The target was an archaeal phosphomevalonate dehydratase, or possibly one domain of it. Its binding site lay almost entirely in loops, where acidic side chains and exposed backbone bordered a small hydrophobic patch.

Target sequence: MAGRIIHPGNCKGPILYTEVPLLIYGGIDVSTGIILEEGHPLQGECIQDKILVFPRAKGSTVGSYTLLQVKANHQAPMAIINEHCEPIIATGVIMARIPCIDEIDIKRLKHANQLEIKEGNIMYC

Starting nanobody: DVQLQESGGGLVQAGGSLRLSCAASGSISRFNVMGWWRQAPGKEREFVARIRKSGDIKLADSVKGRFTISIDSAENTLALQMNRLKPEDTAVYYCFAIKKNLYWGQGTQVTVSS

Modelled complex:
């Protein structure tokens, strides 16, 4: 499947999937990549080297900075797949050089364990 | 503040067992997630196991069938039962807990000799 390329890149790896919007600023520990957002289904999961799949970010005017910090700390996800990538998050993935595709029906990925992203195409592994 | 203290580490022969405990200041029932990470010399930290307040458990693939994570409410501790230990399980094991912030213990050494 394919969508809008926010930042290009090829990768293959394990999925980390949620249908719940994700708080970026204040919701992720930038030193460890661990999701801290209280009440979130992924609380306690680590985003490092995952293909992170979520519908959209929430509540952040500084989410781009968080993405830069996780990248600088070597805790960044391998790639991001969204239904919608907000402009501030798009800026962050571009600056941090994190591959990102949006306009994806993420529910089609719900049962995947591994994905490959190649030239903007998302493939089951 | 929150303090976590691991215990139960040590030296054990391959095939043996150890039980790690993590004591917390205050009630551990306040945490939404508790668990264990480990770090072997020269390697990055790796996830071992976590348990949610709901009782939902996740184990790393490398330890499934050998390790069991549990909460002992009466003792106010998190436990990790490690069976059929292998030399590749040698690491410092860190307890963690999450409510709003992430808290780490100081670590306990586990060494598995062949």
């Amino acid at each position: 499947m394919a969508g809008r390329i926010i930042h290009p890149g090829n990768c293959k790896g394990p999925i980390l999937y949620t249908e719940v919007p994700l708080l970026i600023y204040g919701g992720i520990d930038v030193s460890t990549g661990i999701i801290l957002e209280e009440g979130h289904p992924l609380q306690g999961e680590c985003i490092q080297d995952k293909i992170l799949v979520f519908p959209r970010a929430k509540g952040s005017t500084v989410g781009s900075y968080t993405l830069l910090q996780v990248k600088a700390n070597h805790q960044a996800p391998m790639a991001i797949i969204n239904e919608h990538c907000e402009p501030i998050i798009a800026t962050g993935v571009i600056m941090a050089r994190i591959p990102c595709i949006d306009e994806i029906d993420i529910k089609r990925l719900k049962h995947a364990n591994q994905l490959e992203i190649k030239e903007g195409n998302i493939m089951y592994c | 503040d929150v303090q976590l203290q691991e215990s139960g580490g040590g030296l054990v022969q391959a095939g043996g067992s150890l039980r790690l405990s993590c004591a917390a200041s205050g009630s551990i029932s306040r945490f939404n997630v508790m668990g264990w990470w480990r770090q072997a010399p020269g390697k990055e930290r790796e996830f071992v196991a976590r348990i949610r307040k709901s009782g939902d458990i996740k184990l790393a693939d490398s330890v499934k069938g050998r390790f069991t994570i549990s909460i002992d409410s009466a003792e106010n501790t998190l436990a990790l039962q490690m069976n059929r230990l292998k030399p590749e399980d040698t690491a410092v094991y860190y307890c963690f807990a999450i409510k709003k912030n992430l808290y780490w213990g100081q670590g306990t050494q586990v060494t598995v000799s062949s």

Every structure here was predicted, and every outcome was computed from those models rather than measured. Residues are numbered sequentially along each chain, not by an antibody scheme.

In the starting nanobody, Arg50, Arg52 and Lys58 of CDR2 formed salt bridges with target Glu45, while Asn32 of CDR1 and Lys99 of CDR3 engaged target Glu38. The binder's Trp37, Leu102 and Trp104 gathered around target Ile34. Each step mutated the working design, meaning the best nanobody so far.

The first step put lysine in place of Arg50 and tyrosine in place of Arg52, and it scored far below the starting design. Lys50 kept the salt bridge to target Glu45 and added a hydrogen bond to the backbone of target Gly44. Tyr52 still bonded to the target backbone at Gln43 but lost Pro41 and Glu45. Those losses offered a likely explanation, although the two mutations were not separated.

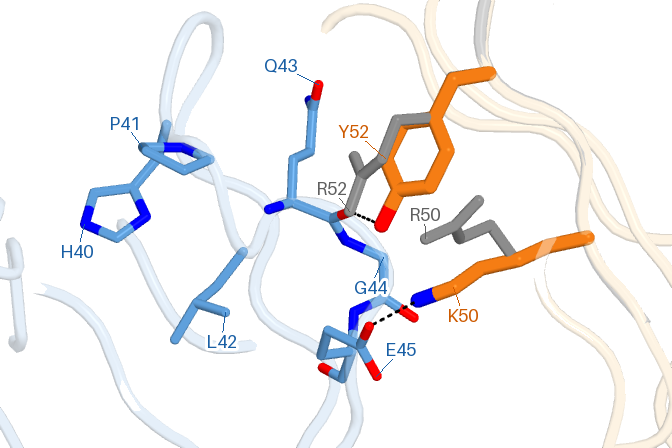
Lysine in place of Arg50 and tyrosine in place of Arg52 near target Pro41, Gln43 and Glu45, with old side chains gray, new ones orange and target residues blue. Dashes in these pictures mark polar contacts in a single prediction; a bond that most other predictions lack is treated as absent in the text.

With arginine in place of Lys100 in CDR3, predicted affinity increased, and this became the working design. Lysine had only grazed target Leu36, whereas arginine also brushed target Glu38. Its broad, positively charged guanidinium group may have suited that acidic neighbor, but such light contact explained little.

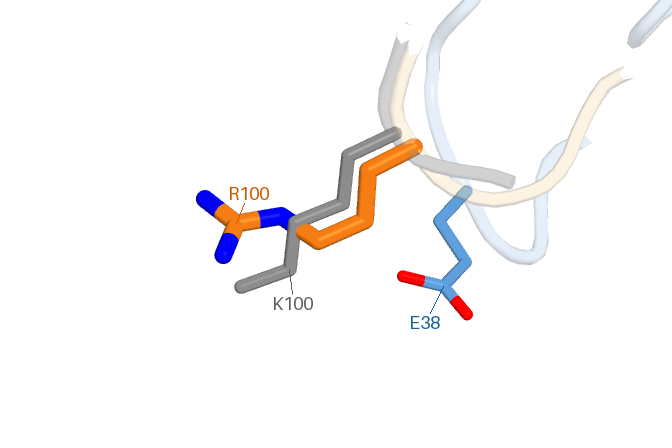
Arginine in place of Lys100, beside target Glu38.

Leucine in place of Arg50 scored about level with the working design and was not kept. The salt bridge to target Glu45 gave way to packing against target Gly44, and binder Lys58 settled against Glu45. Binder Lys99 meanwhile lost its bonds to target Glu38 and Gln43. The charge at position 50 seemed dispensable, perhaps because other basic residues already served the same glutamate.

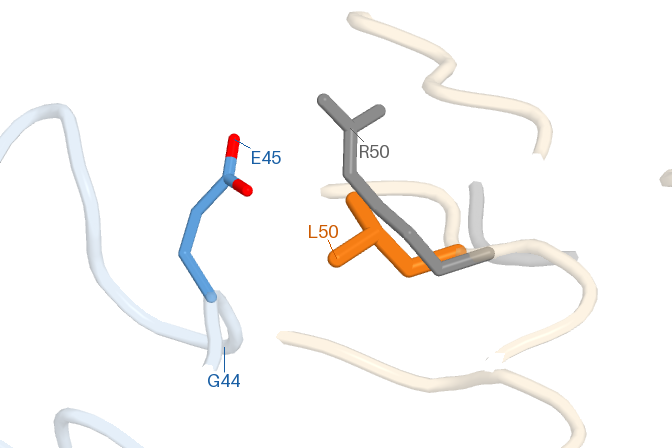
Leucine in place of Arg50, near target Gly44 and Glu45.

The next step put tyrosine in place of Lys99, and the predicted effect was strongly negative. Lysine had made a salt bridge with target Glu38 and a backbone hydrogen bond to target Gln43; tyrosine held no lasting contact. Because even the backbone bond disappeared, the bulky ring may have displaced this part of CDR3.

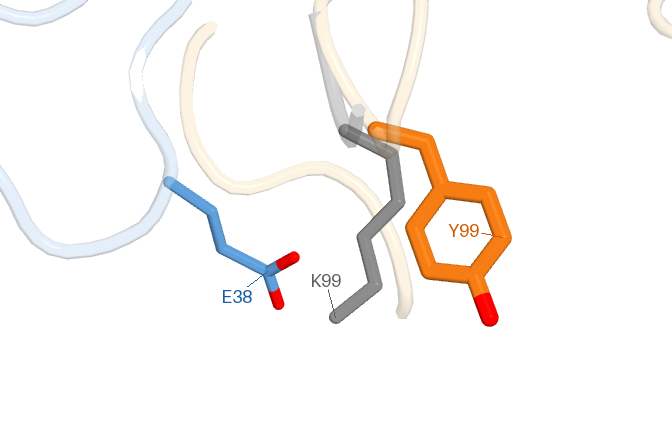
Tyrosine in place of Lys99, with target Glu38.

Histidine in place of Arg52, together with isoleucine in place of Leu102, made the modelled interface deteriorate sharply. Ile102 kept contact with target Ile34 and added Leu36. His52, shorter than arginine and usually neutral, retained only the bond to the backbone of target Gln43. Elsewhere, binder Arg45 left target Thr32 and binder Lys99 lost its salt bridge.

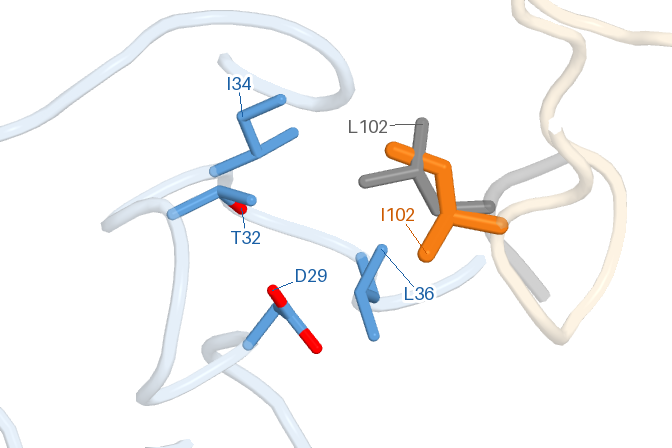
Isoleucine in place of Leu102, among target Asp29, Thr32, Ile34 and Leu36.

Glutamine in place of Arg52 scored far below the working design. It hydrogen-bonded to the target backbone at His40 and Pro41 but gave up Gln43 and the salt bridge to Glu45. Binder Arg50 picked up the backbone of target Gln43, while binder Lys99 lost its bonds. This single mutation suggested that hydrogen bonding alone could not replace arginine's combination of reach and charge.

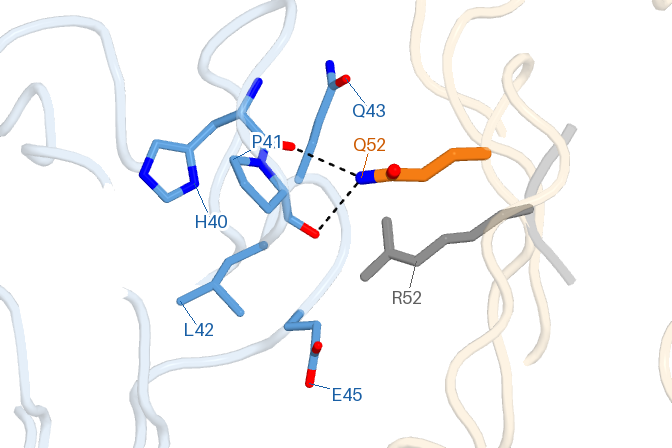
Glutamine in place of Arg52, near target His40, Pro41, Gln43 and Glu45.

With arginine in place of Lys58 and isoleucine in place of Leu102, predicted affinity decreased greatly. Arg58 preserved the salt bridge to target Glu45 and also lay against that residue, while Ile102 reached target Asp29 and Leu36 as well as Ile34. Only the packing of binder Arg45 against target Thr32 was lost, so the contacts did not explain so large a decline.

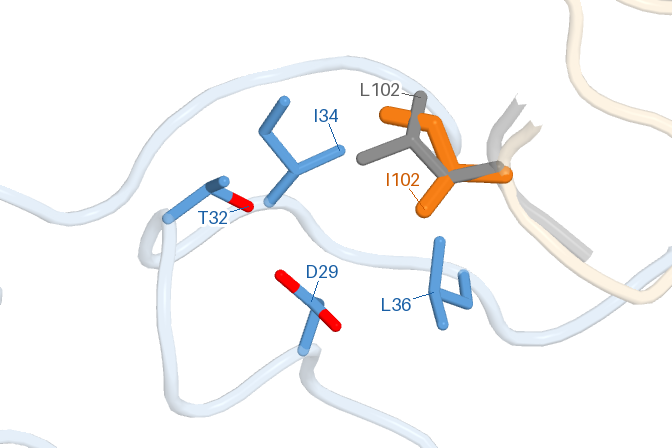
Isoleucine in place of Leu102, facing target Asp29, Thr32, Ile34 and Leu36.

Valine in place of Ile98 was paired with asparagine in place of Lys99, and the modelled interface improved. Both mutations entered the working design. The smaller Val98 stayed against target Gln43 but lost Leu36. Asn99 kept the backbone hydrogen bond to target Gln43 and gave up the salt bridge to target Glu38, against which binder Arg100 now rested. That bridge was evidently not essential here, though neither mutation could be credited alone.

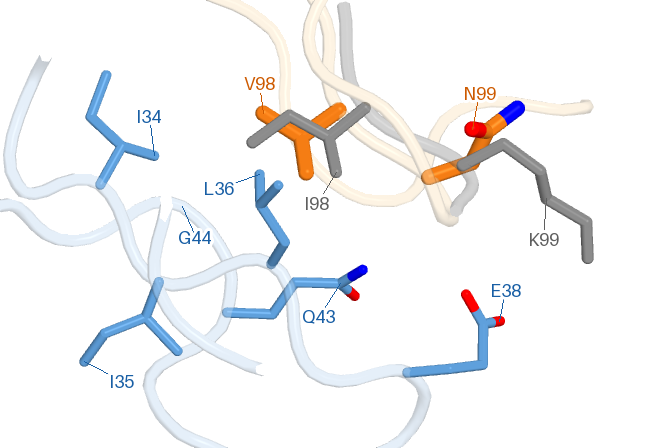
Valine in place of Ile98 and asparagine in place of Lys99, near target Leu36, Glu38 and Gln43.

Lysine in place of Arg50 and methionine in place of Asn101 had a strongly negative predicted effect. Arg50 had paired with target Glu45, and Asn101 of CDR3 had skimmed target Leu36. The variant could not be placed reliably on the target, leaving the cause unresolved.

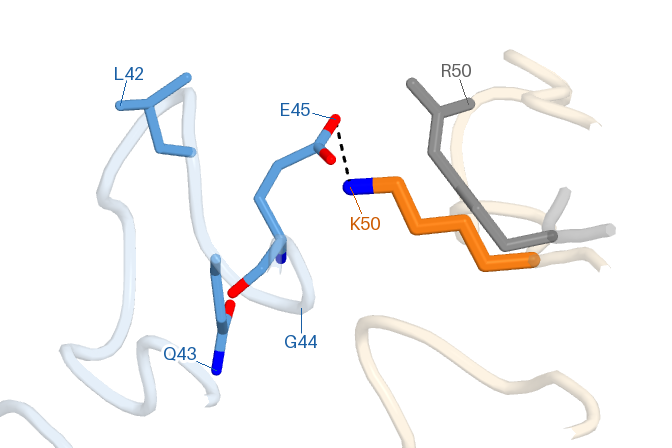
Lysine in place of Arg50, beside target Gln43, Gly44 and Glu45.

A step with phenylalanine in place of Asn99 and isoleucine in place of Leu102 scored far below the working design. Asn99 had bonded through its backbone to target Gln43, and Leu102 had covered target Thr32 and Ile34. The new binding geometry was uncertain. A poor fit for an aromatic ring at position 99 would agree with the tyrosine result, but isoleucine at 102 had also accompanied earlier declines.

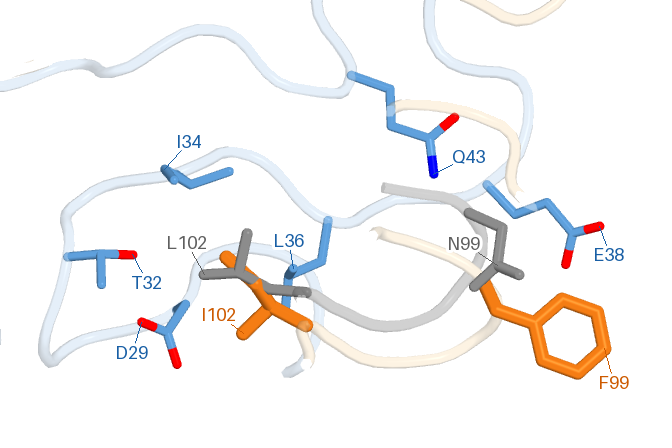
Phenylalanine in place of Asn99 and isoleucine in place of Leu102, with target Thr32, Ile34, Glu38 and Gln43.

With lysine in place of Arg52 and aspartate in place of Val98, predicted affinity decreased steeply. No dependable arrangement emerged. Lysine retained the charge but perhaps could not span target Pro41, Gln43 and Glu45 as arginine had. Aspartate replaced a nonpolar contact with target Gln43 and may have been repelled by the acidic site.

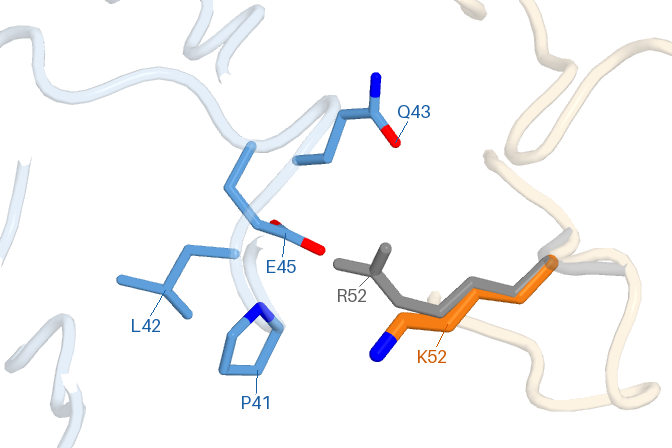
Lysine in place of Arg52, laid onto the earlier design's pose near target Pro41, Gln43 and Glu45.

Asparagine in place of Arg52 caused the modelled interface to deteriorate severely. The nanobody's position became uncertain, so new contacts could not be assigned. A short, neutral amide was presumably unable to link the target backbone at Pro41 and Gln43 with the carboxylate of Glu45.

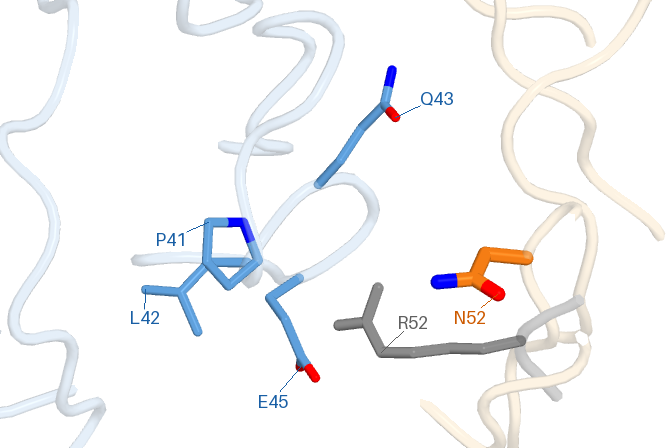
Asparagine in place of Arg52, with target Pro41, Gln43 and Glu45.

For glutamate in place of both Val33 and Leu102, the predicted effect was strongly negative. Val33 of CDR1 had rested on target Gly44, and Leu102 on target Thr32 and Ile34. The variant gave no trustworthy complex, but burying carboxylates in these nonpolar contacts, close to the target's own acids, would probably be costly.

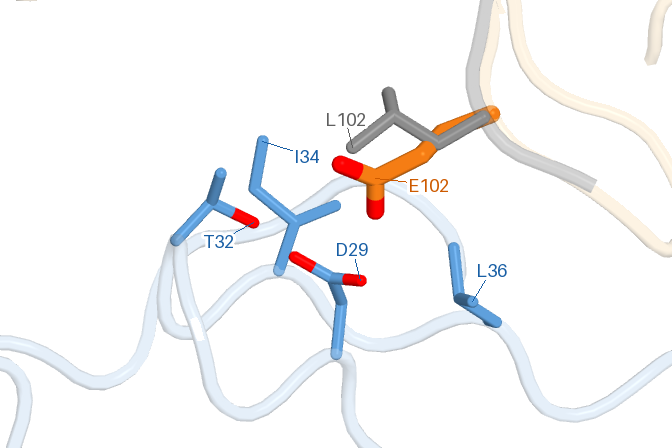
Glutamate in place of Leu102, laid onto the earlier design's pose near target Asp29, Thr32 and Ile34.

Methionine in place of Phe96, with serine in place of Asn99, scored far below the working design. Met96 grazed target Gly44 just as phenylalanine had, and Ser99 kept the backbone hydrogen bond to target Gln43. These unchanged CDR3 contacts did not account for the result.

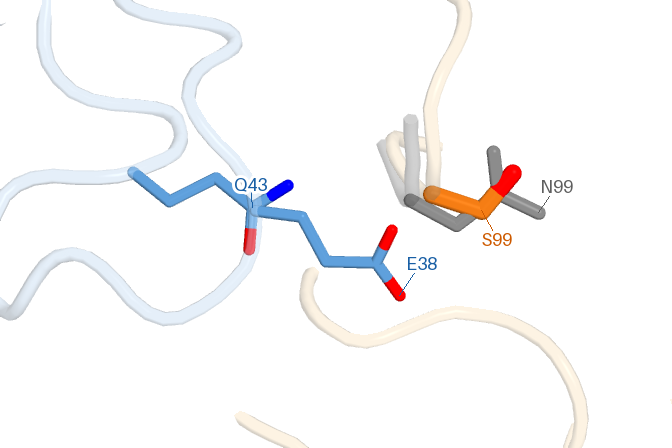
Serine in place of Asn99, near target Glu38 and Gln43.

With leucine in place of Arg50 and alanine in place of Asp56, predicted affinity increased, and both mutations were carried forward. Leu50 gave up the salt bridge and only brushed target Gly44 and Glu45, while binder Lys58 settled against that glutamate. Position 56 made no steady contact before or after. Leucine alone had been neutral, so removing a negative charge from CDR2 may have helped against this acidic site. That earlier comparison, however, had used a different CDR3.

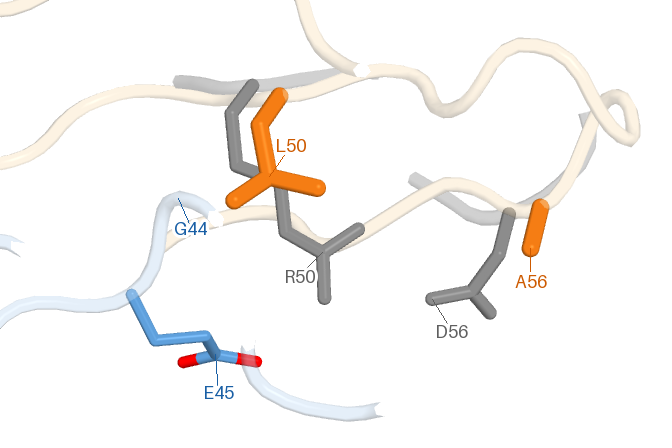
Leucine in place of Arg50 and alanine in place of Asp56, with target Gly44 and Glu45.

Next came threonine in place of Lys58 and leucine in place of Asn99, and the modelled interface deteriorated greatly. The complex was too uncertain to show whether position 99 still bonded to target Gln43. Threonine could not reproduce lysine's salt bridge to target Glu45, but either mutation might have been responsible.

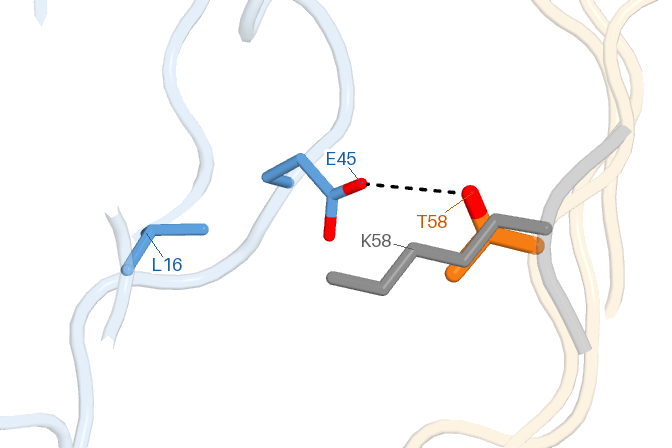
Threonine in place of Lys58, near target Leu16 and Glu45.

Leucine in place of Asn32 had a large negative predicted effect. Asparagine had hydrogen-bonded to target Gln43, whereas leucine merely lay against target Glu38 and Gln43. Covering polar groups without offering them a bonding partner was probably a poor exchange.

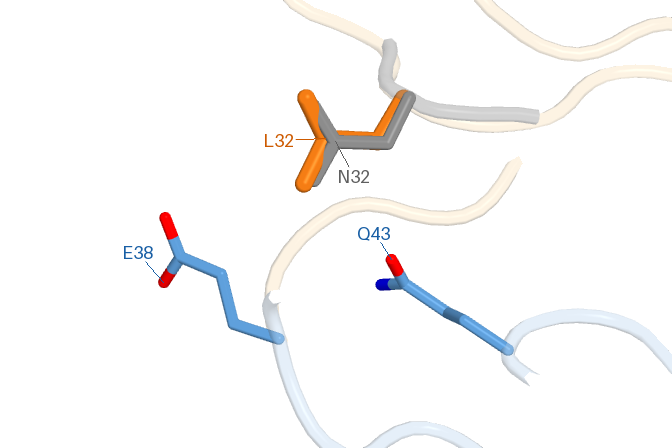
Leucine in place of Asn32, beside target Glu38 and Gln43.

With leucine in place of both Val33 and Arg100, predicted affinity decreased sharply. Val33 had fitted against target Gln43 and Gly44, and Arg100 against target Glu38. Crowding at the former position or lost charge at the latter could have contributed, but the variant's placement was too doubtful to tell.

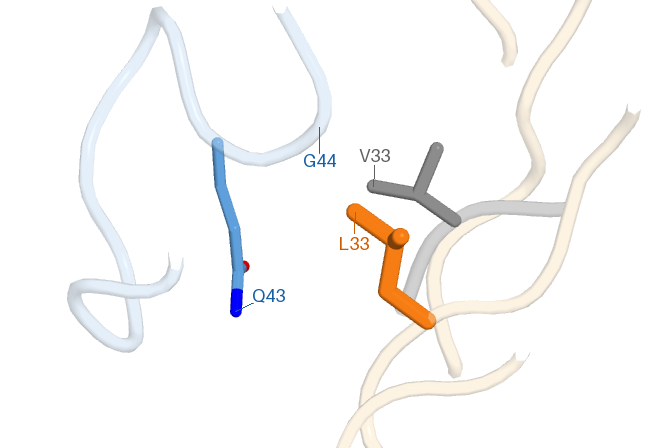
Leucine in place of Val33, near target Gln43 and Gly44.

The best design overall carried leucine in place of Arg50, alanine in place of Asp56, valine in place of Ile98, asparagine in place of Lys99 and arginine in place of Lys100. It scored far above the start, and its interface was predicted with confidence.

Final nanobody: DVQLQESGGGLVQAGGSLRLSCAASGSISRFNVMGWWRQAPGKEREFVALIRKSGAIKLADSVKGRFTISIDSAENTLALQMNRLKPEDTAVYYCFAVNRNLYWGQGTQVTVSS

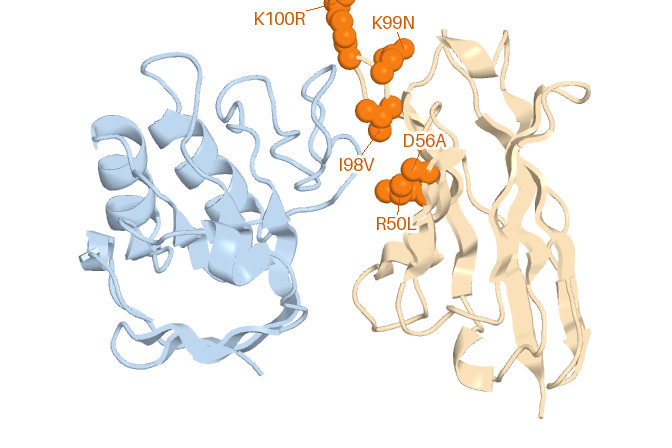
The final complex, with the target pale blue, the binder pale orange and side chains that differ from the start as orange spheres.

Against this target, the predictions favored well-placed positive charge. Binder Arg52 was the clearest case: it joined target Glu45 to the neighboring backbone, and every variant lacking it scored far lower. Binder Lys58 also paired with Glu45 and Arg100 met target Glu38, while positions 50 and 99 could do without a charge. Around target Gln43, the favored binder used polar Asn32 and Asn99 alongside compact Val33 and Val98. Its Leu102 and the untested framework residues Trp37 and Trp104 supplied hydrophobic cover for target Ile34.

The predictions argued most directly against replacing the binder's Arg52 or placing leucine at 32 or tyrosine at 99. On the weaker evidence of paired mutations, they also disfavored replacing Lys58, using isoleucine at 102, and introducing acidic side chains at 33, 98 or 102.